# Nanobody edits against a Serratia tyrosine-type recombinase/integrase

The starting design was a 121-residue nanobody directed at a tyrosine-type recombinase/integrase from Serratia.

Target: MSTATILKVCEFYISFVKISIKMLPHAWIYPIDKRRNPKKIIARFTFNSRAEVQRERLNLDDSLLIRAAANSQAVWVGLSMDLALVTGQRVSDISSLKWSDIHDGRVWVTQQKTNARLAIPVDLELVSAGLKLDAVLSRCKVACGECETVLASHLRSALSPSTISMGFTKARKDSGLSWSRPPSFHELRSLSARLYSKEKEGDFAQRLLGHKTAEMTAKYQDDRGNNWVNV

Starting nanobody: QVQLVESGGGLVQAGGSLRLSCAASGFTDSIRASWWYRQAPGKEREWVAAINRANGKSWYADSVKGRFTISRDNAKNTVYLQMNSLKPEDTAVYYCNVHPGGGGDDTNSYWGQGTQVTVSA

In silico complex, binder last:
């Protein structure tokens, strides 16, 4: 019976359940990287940005409203969005992520679709969205401390990718935002990449998504031959 | 020039009410959503309320639900926070925040200077 127990009861739950909406001031996030990927320099294309809603693109403003609407549902709905946005991972990888995959200060992901192996530091922060990975994981732990998976239902069972996607869809509808082709949960990954591309240098966003580049191949040949990408 | 200006803060007795305003000027894109945050001394900034500016739907932190109401007047480009049944723990600097929506830069965020709210016991 210790301070750790006391910390986990009320302070962790109240603070961490709500912290996903809490945002750091973004005034100090300025254009960080003019020399992004050397392959493509072409900035933005806006051929029909004004004719209708976005091309199913999810911007940060809308994601934060959807996240706020998720608070009306089971806690895993919002946590799944937080985890997707801060880690950049697909719904299938988030749904299957286990606590045993988190050790040595990293989240170890083998992407189901591509078999890319990633080691994501738990201190990763997405400042634009006010998310810290370790804080998100702590909130997941409070929500279901005895589950095998990081995300779990109120019945302590793993969540399927389709269940997570449906929770997002309900939150999106509850937000009252409109699109001609509404964004799916997958759009959180695209948003994550765009936000990290502005916050981090080099090929960070590509590495986080598990995409290989010629620069990445040359840079990480000394990864001890085990094929894990340090993010 | 883009600007957010909060007003309406002050000193009030517990159980009292205040109405905060956040006036936006200089934005070329329509503002689709607005937020209120607060920060007490020595604590992290925390979210208080959010509003969809188009349809008026709103959401609240549990600590203020039922006591605070966020609203908007799009003709004045202004968002309000009506705070009722104030408690000493509501003492903080209150900030409004917007992210320009639509086809703009996803990472741009604008904050006001904040307005002090002090609730005495």

Residues are numbered sequentially along each chain, not by an antibody convention. All structures and outcomes described here were computed, not measured.

The nanobody's Ala33, Trp35, Asn52 and Trp59 gathered around Leu65 on a target helix, and its Arg32 formed a salt bridge with Asp62. In CDR3, His99 lay against the target's Leu60, Asp61 and Leu64, while Asp105 and Asp106 paired with Lys198 and Arg194 on a second helix. Each mutant was built on, and compared with, the best design so far, called the template.

## 1. R53S and G104S

This mutant ranked about level with the starting design, which remained the template. Binder position 53, in CDR2, made no lasting contact as arginine or serine. In CDR3, Ser104 only grazed the target's Arg57, so although the nanobody moved, neither serine added much to the interface.

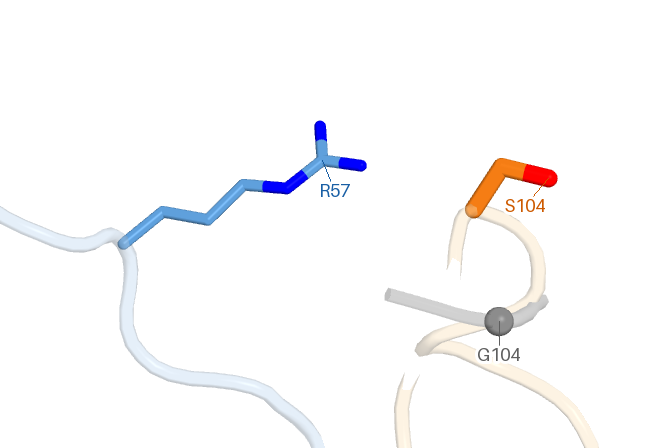
G104S near the target's Arg57, with the old side chain gray, the new one orange and target residues blue. The close-ups each come from a single predicted structure, whose polar contacts are dashed; the text counts only contacts that most of the models share.

## 2. G101V and G102S

These CDR3 edits gave a predicted gain and became the template. Val101 only brushed the target's Asn59, and Ser102 lacked the backbone hydrogen bond that Gly102 had made to it. As the nanobody repositioned, its Trp35 and His99 gained hydrogen bonds to Asp61, while its Asn52 left Leu65 and Ser175. Replacing flexible glycines may have restrained the loop helpfully, but neither edit was tested alone.

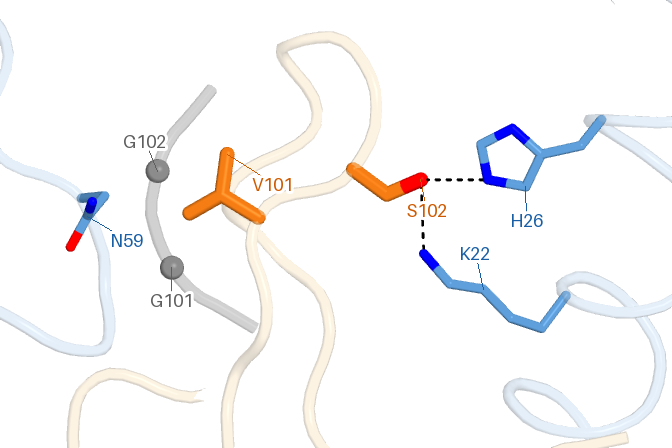
G101V and G102S with target Lys22, His26 and Asn59, the old binder superimposed on the new pose.

## 3. P100L, S102G and G104S

The calculation strongly disfavored this mutant and could not place it reliably. Binder Pro100 and Ser102 had held no persistent contacts, and Gly104 had only skimmed the target's Arg57. Removing a proline and restoring a glycine may have loosened CDR3.

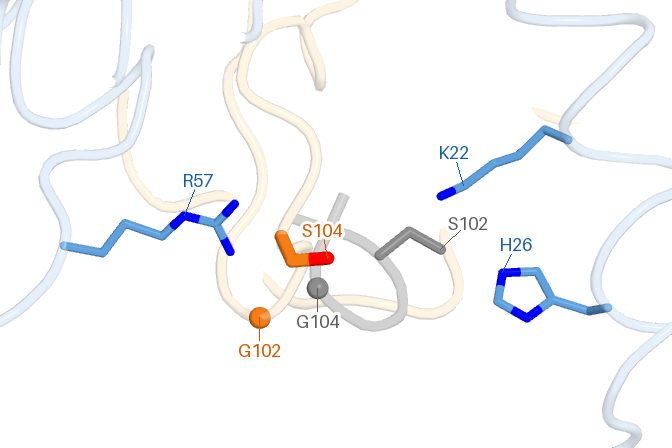
S102G and G104S with target Lys22, His26 and Arg57, the mutant overlaid on the template's pose.

## 4. T28M, S102A and D106E

This combination ranked higher and was carried forward. Binder positions 28 and 102 stayed off the target. Asp106 had bridged the target's Arg57 and Arg194 and rested on Asn59. The longer Glu106 kept only the Arg194 pairing, but reached Leu60 and Leu195 and hydrogen-bonded to the Leu60 backbone. In the adjusted pose, binder Asn52 regained its contacts, while Trp35, His99 and Thr107 each gave up some. Glutamate's reach is a plausible contributor, though it was not isolated.

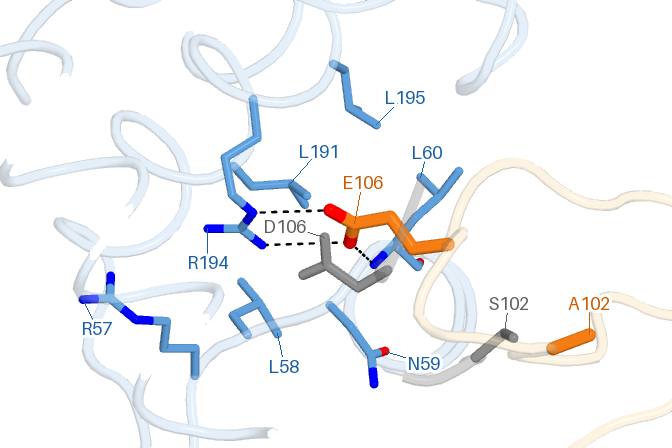
D106E and S102A with target residues including Arg57, Leu60, Arg194 and Leu195.

## 5. A102G and E106D

A predicted loss followed these reversions. Binder Asp106 retained the salt bridge to the target's Arg194 and bonded to Leu60 backbone to backbone, but traded packing against Leu60 and Leu195 for Asn59. The nanobody moved, and its Thr107 left Lys198. Position 102 remained out of contact, so any effect of glycine there was probably on loop shape.

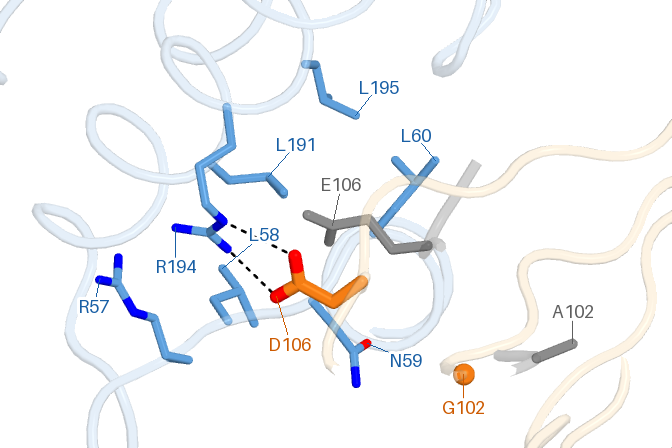
A102G and E106D with target residues including Asn59, Leu60, Arg194 and Leu195.

## 6. M28T and E106D

This pair ranked lower than the template. Binder position 28 was again away from the target. Asp106 held the target's Arg194 and Asn59 but lost Leu60 and Leu195, and new hydrogen bonds from binder Ala33 and Trp35 to Asp61 did not compensate. Together with the previous mutant, this suggested that glutamate suited position 106 better in this loop.

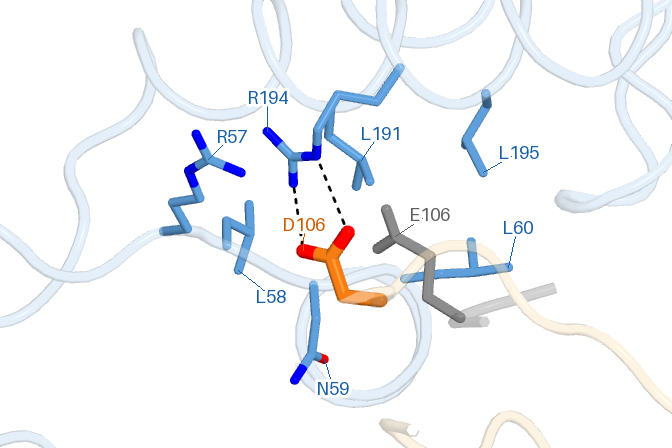
E106D with target residues including Asn59, Leu60, Arg194 and Leu195.

## 7. A102G, G104S and E106D

These edits were predicted to destabilize the complex considerably. In an altered pose, binder Asp106 exchanged the target's Leu60 and Leu195 for Arg57 and Asn59 while keeping Arg194. The Ser104 backbone bonded to Lys198, and Gly102 remained unengaged. These contacts did not explain so large a loss. Only G104S separated this mutant from mutant 5, implicating serine in this setting.

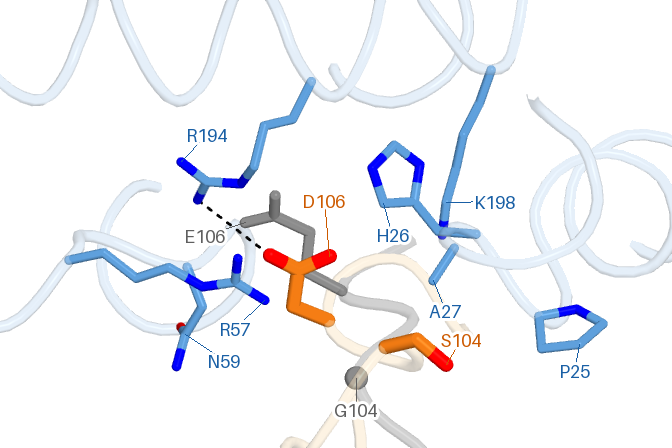
G104S and E106D with target residues including Arg57, Arg194 and Lys198, the old binder superimposed on the new pose.

## 8. A33F, N52L and E106D

The mutant ranked far lower, with no dependable binding mode. Binder Ala33 and Asn52 had both touched the target's Leu65, and Asn52 had bonded to the Ser175 backbone. Phenylalanine may have crowded this spot, and leucine's side chain cannot form hydrogen bonds. Their effects could not be separated from shortening Glu106.

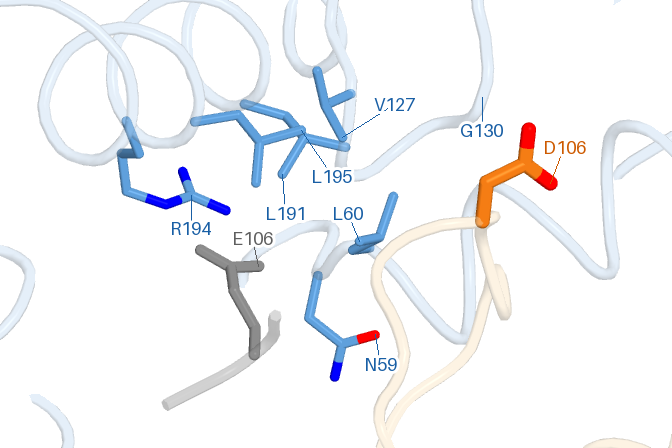
E106D with target residues including Leu60, Arg194 and Leu195, the mutant overlaid on the template's pose.

## 9. A102G and G104S

A large predicted loss resulted, and the nanobody's placement became uncertain. Neither binder position had engaged the target in the template, pointing to loop conformation. Gly102 with Ser104 had been tolerated in mutant 1, which still had Gly101, but was strongly disfavored whenever Val101 was present.

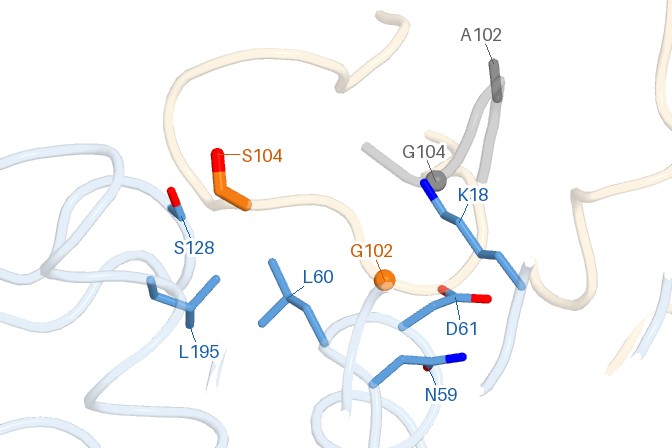
A102G and G104S with target residues including Asn59, Leu60 and Asp61, the mutant overlaid on the template's pose.

## 10. N52L and W59F

These CDR2 edits were heavily disfavored by the calculation. Binder Phe59 met the same target residues as tryptophan: Leu65, Ala68, Ala69 and Ser175. Leu52, however, lost Leu65 and the Ser175 hydrogen bond, lying against Gly176 instead. The displaced nanobody also lost its Ala33 contact with Leu65, its Trp35 contact with Leu64 and its Asp105 salt bridge. Either the missing polar anchor or the smaller ring could have unseated it.

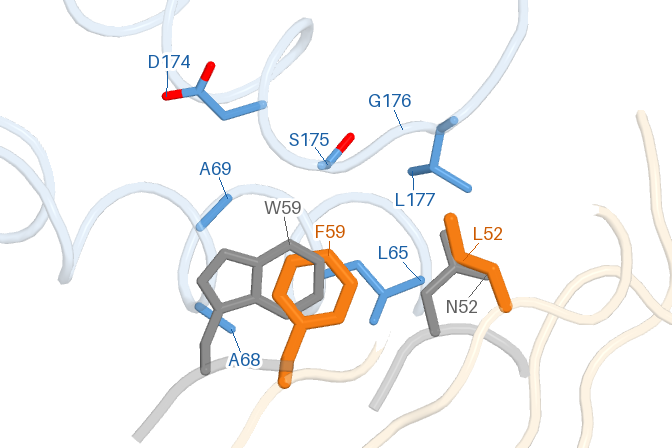
N52L and W59F with target residues including Leu65, Ala68, Ser175 and Gly176.

## 11. E106L and T107W

This mutant fell far down the predicted ranking and had no reliable placement. Binder Glu106 had paired with the target's Arg194, and Thr107 had leaned on Lys198. Leucine removed the complementary charge, and tryptophan may have been too bulky beside that helix.

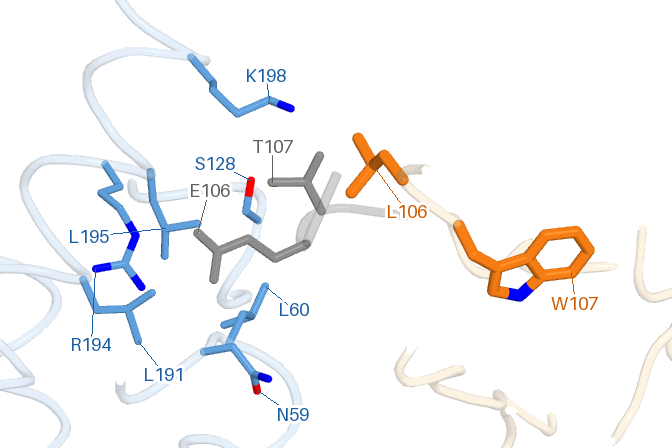
E106L and T107W with target residues including Arg194, Leu195 and Lys198, the mutant overlaid on the template's pose.

## 12. A50M and W59V

Marked destabilization was predicted, and no convincing arrangement emerged. Binder Trp59 had covered the target's Leu65, Ala68, Ala69 and Ser175, with Ala50 just reaching Leu65 and Ala68. Valine probably could not span this shallow surface, and methionine may have crowded it.

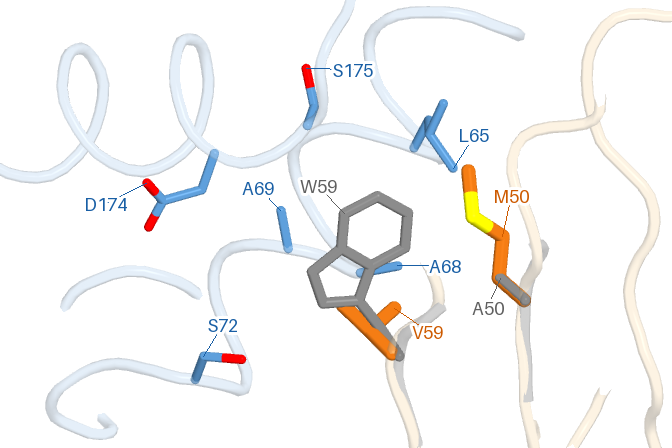
A50M and W59V with target residues including Leu65, Ala68, Ala69 and Ser175, the mutant overlaid on the template's pose.

## 13. G104E and E106D

The calculation favored this pair, and it became the template. Binder Glu104 made a backbone hydrogen bond to the target's Arg57, which Gly104 had not. Asp106 gave up packing against Leu60 and Leu195, but bridged both Arg57 and Arg194, rested on Asn59 and bonded to the Leu60 backbone. Binder Arg32 and Ala33 gained hydrogen bonds to Asp61, and Arg32 also reached Ser178.

Because E106D had previously accompanied losses, the gain probably depended on Glu104. It may have reshaped the loop or added useful negative charge near the arginines, although it formed no salt bridge itself.

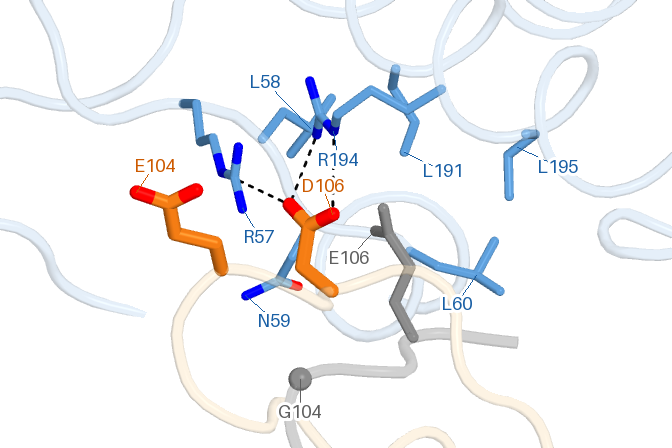
G104E and E106D with target residues including Arg57, Asn59, Leu60 and Arg194.

## 14. E104W and D106K

These edits brought a steep predicted loss and left the binding mode unresolved. They removed the binder acids that had engaged the target's Arg57 and Arg194. Lysine would be expected to repel those arginines, and tryptophan's bulk may have compounded the problem.

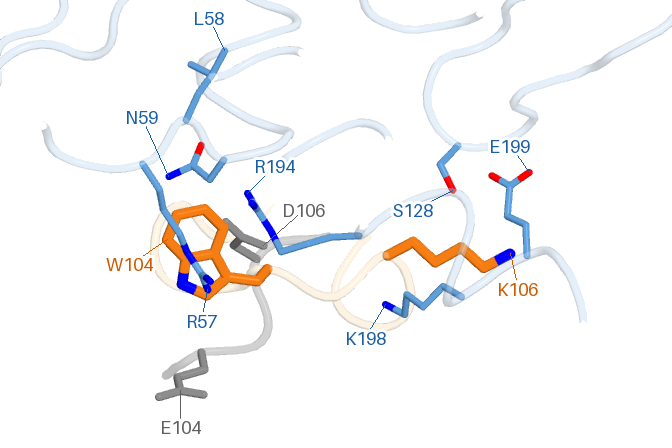
E104W and D106K with target residues including Arg57, Arg194 and Lys198, the mutant overlaid on the template's pose.

## 15. I51A and N108Y

This mutant ranked well below the template and could not be positioned with confidence. Binder Asn108 had hydrogen-bonded to the target's Lys198, a geometry the larger tyrosine might not reproduce. Ile51 had only grazed Leu65, so shrinking it may have mattered more for the internal support of CDR2.

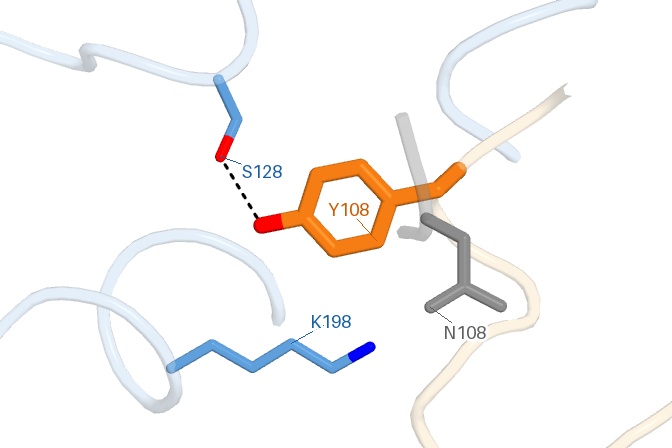
N108Y with target Ser128 and Lys198.

## The final design and what the predictions favor

Mutant 13 was the best design overall. It ranked far above the start and had a confidently predicted interface, carrying T28M, G101V, G102A and G104E.

Final nanobody: QVQLVESGGGLVQAGGSLRLSCAASGFMDSIRASWWYRQAPGKEREWVAAINRANGKSWYADSVKGRFTISRDNAKNTVYLQMNSLKPEDTAVYYCNVHPVAGEDDTNSYWGQGTQVTVSA

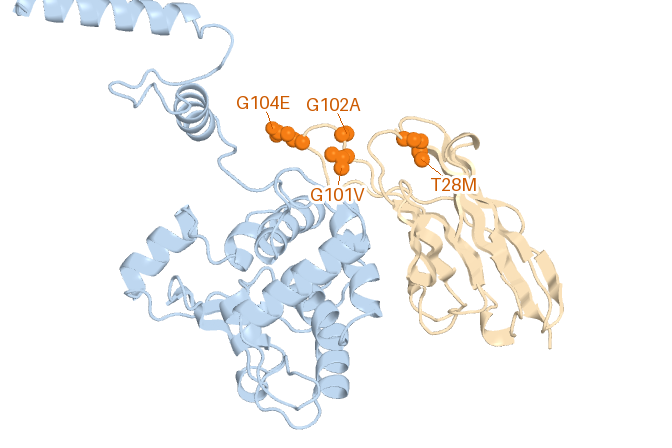
The final complex, with the target pale blue, the binder pale orange and side chains that differ from the start as orange spheres.

On the target's Leu64, Leu65 and Ala68 surface, the predictions favored broad aromatic cover from binder Trp35 and Trp59, with small residues retained at 33 and 50. Polar binder residues secured the rim: Arg32 at Asp62, and Asn52 and Lys57 at the Ser175 and Asp174 backbones.

The target's basic Arg57, Arg194 and Lys198 favored an acidic CDR3. Binder position 106 was acidic in every template, with aspartate favored alongside Glu104 and glutamate apparently preferred alongside Gly104. Asp105 and the small polar Thr107 and Asn108 engaged Lys198.

The calculations argued against mutants that removed the acid at binder position 106, placed bulky aromatics at 33, 104, 107 or 108, replaced Asn52 or Trp59, or combined Gly102 and Ser104 with Val101. Since edits always came in groups, these preferences are firmer for the combinations than for any single residue.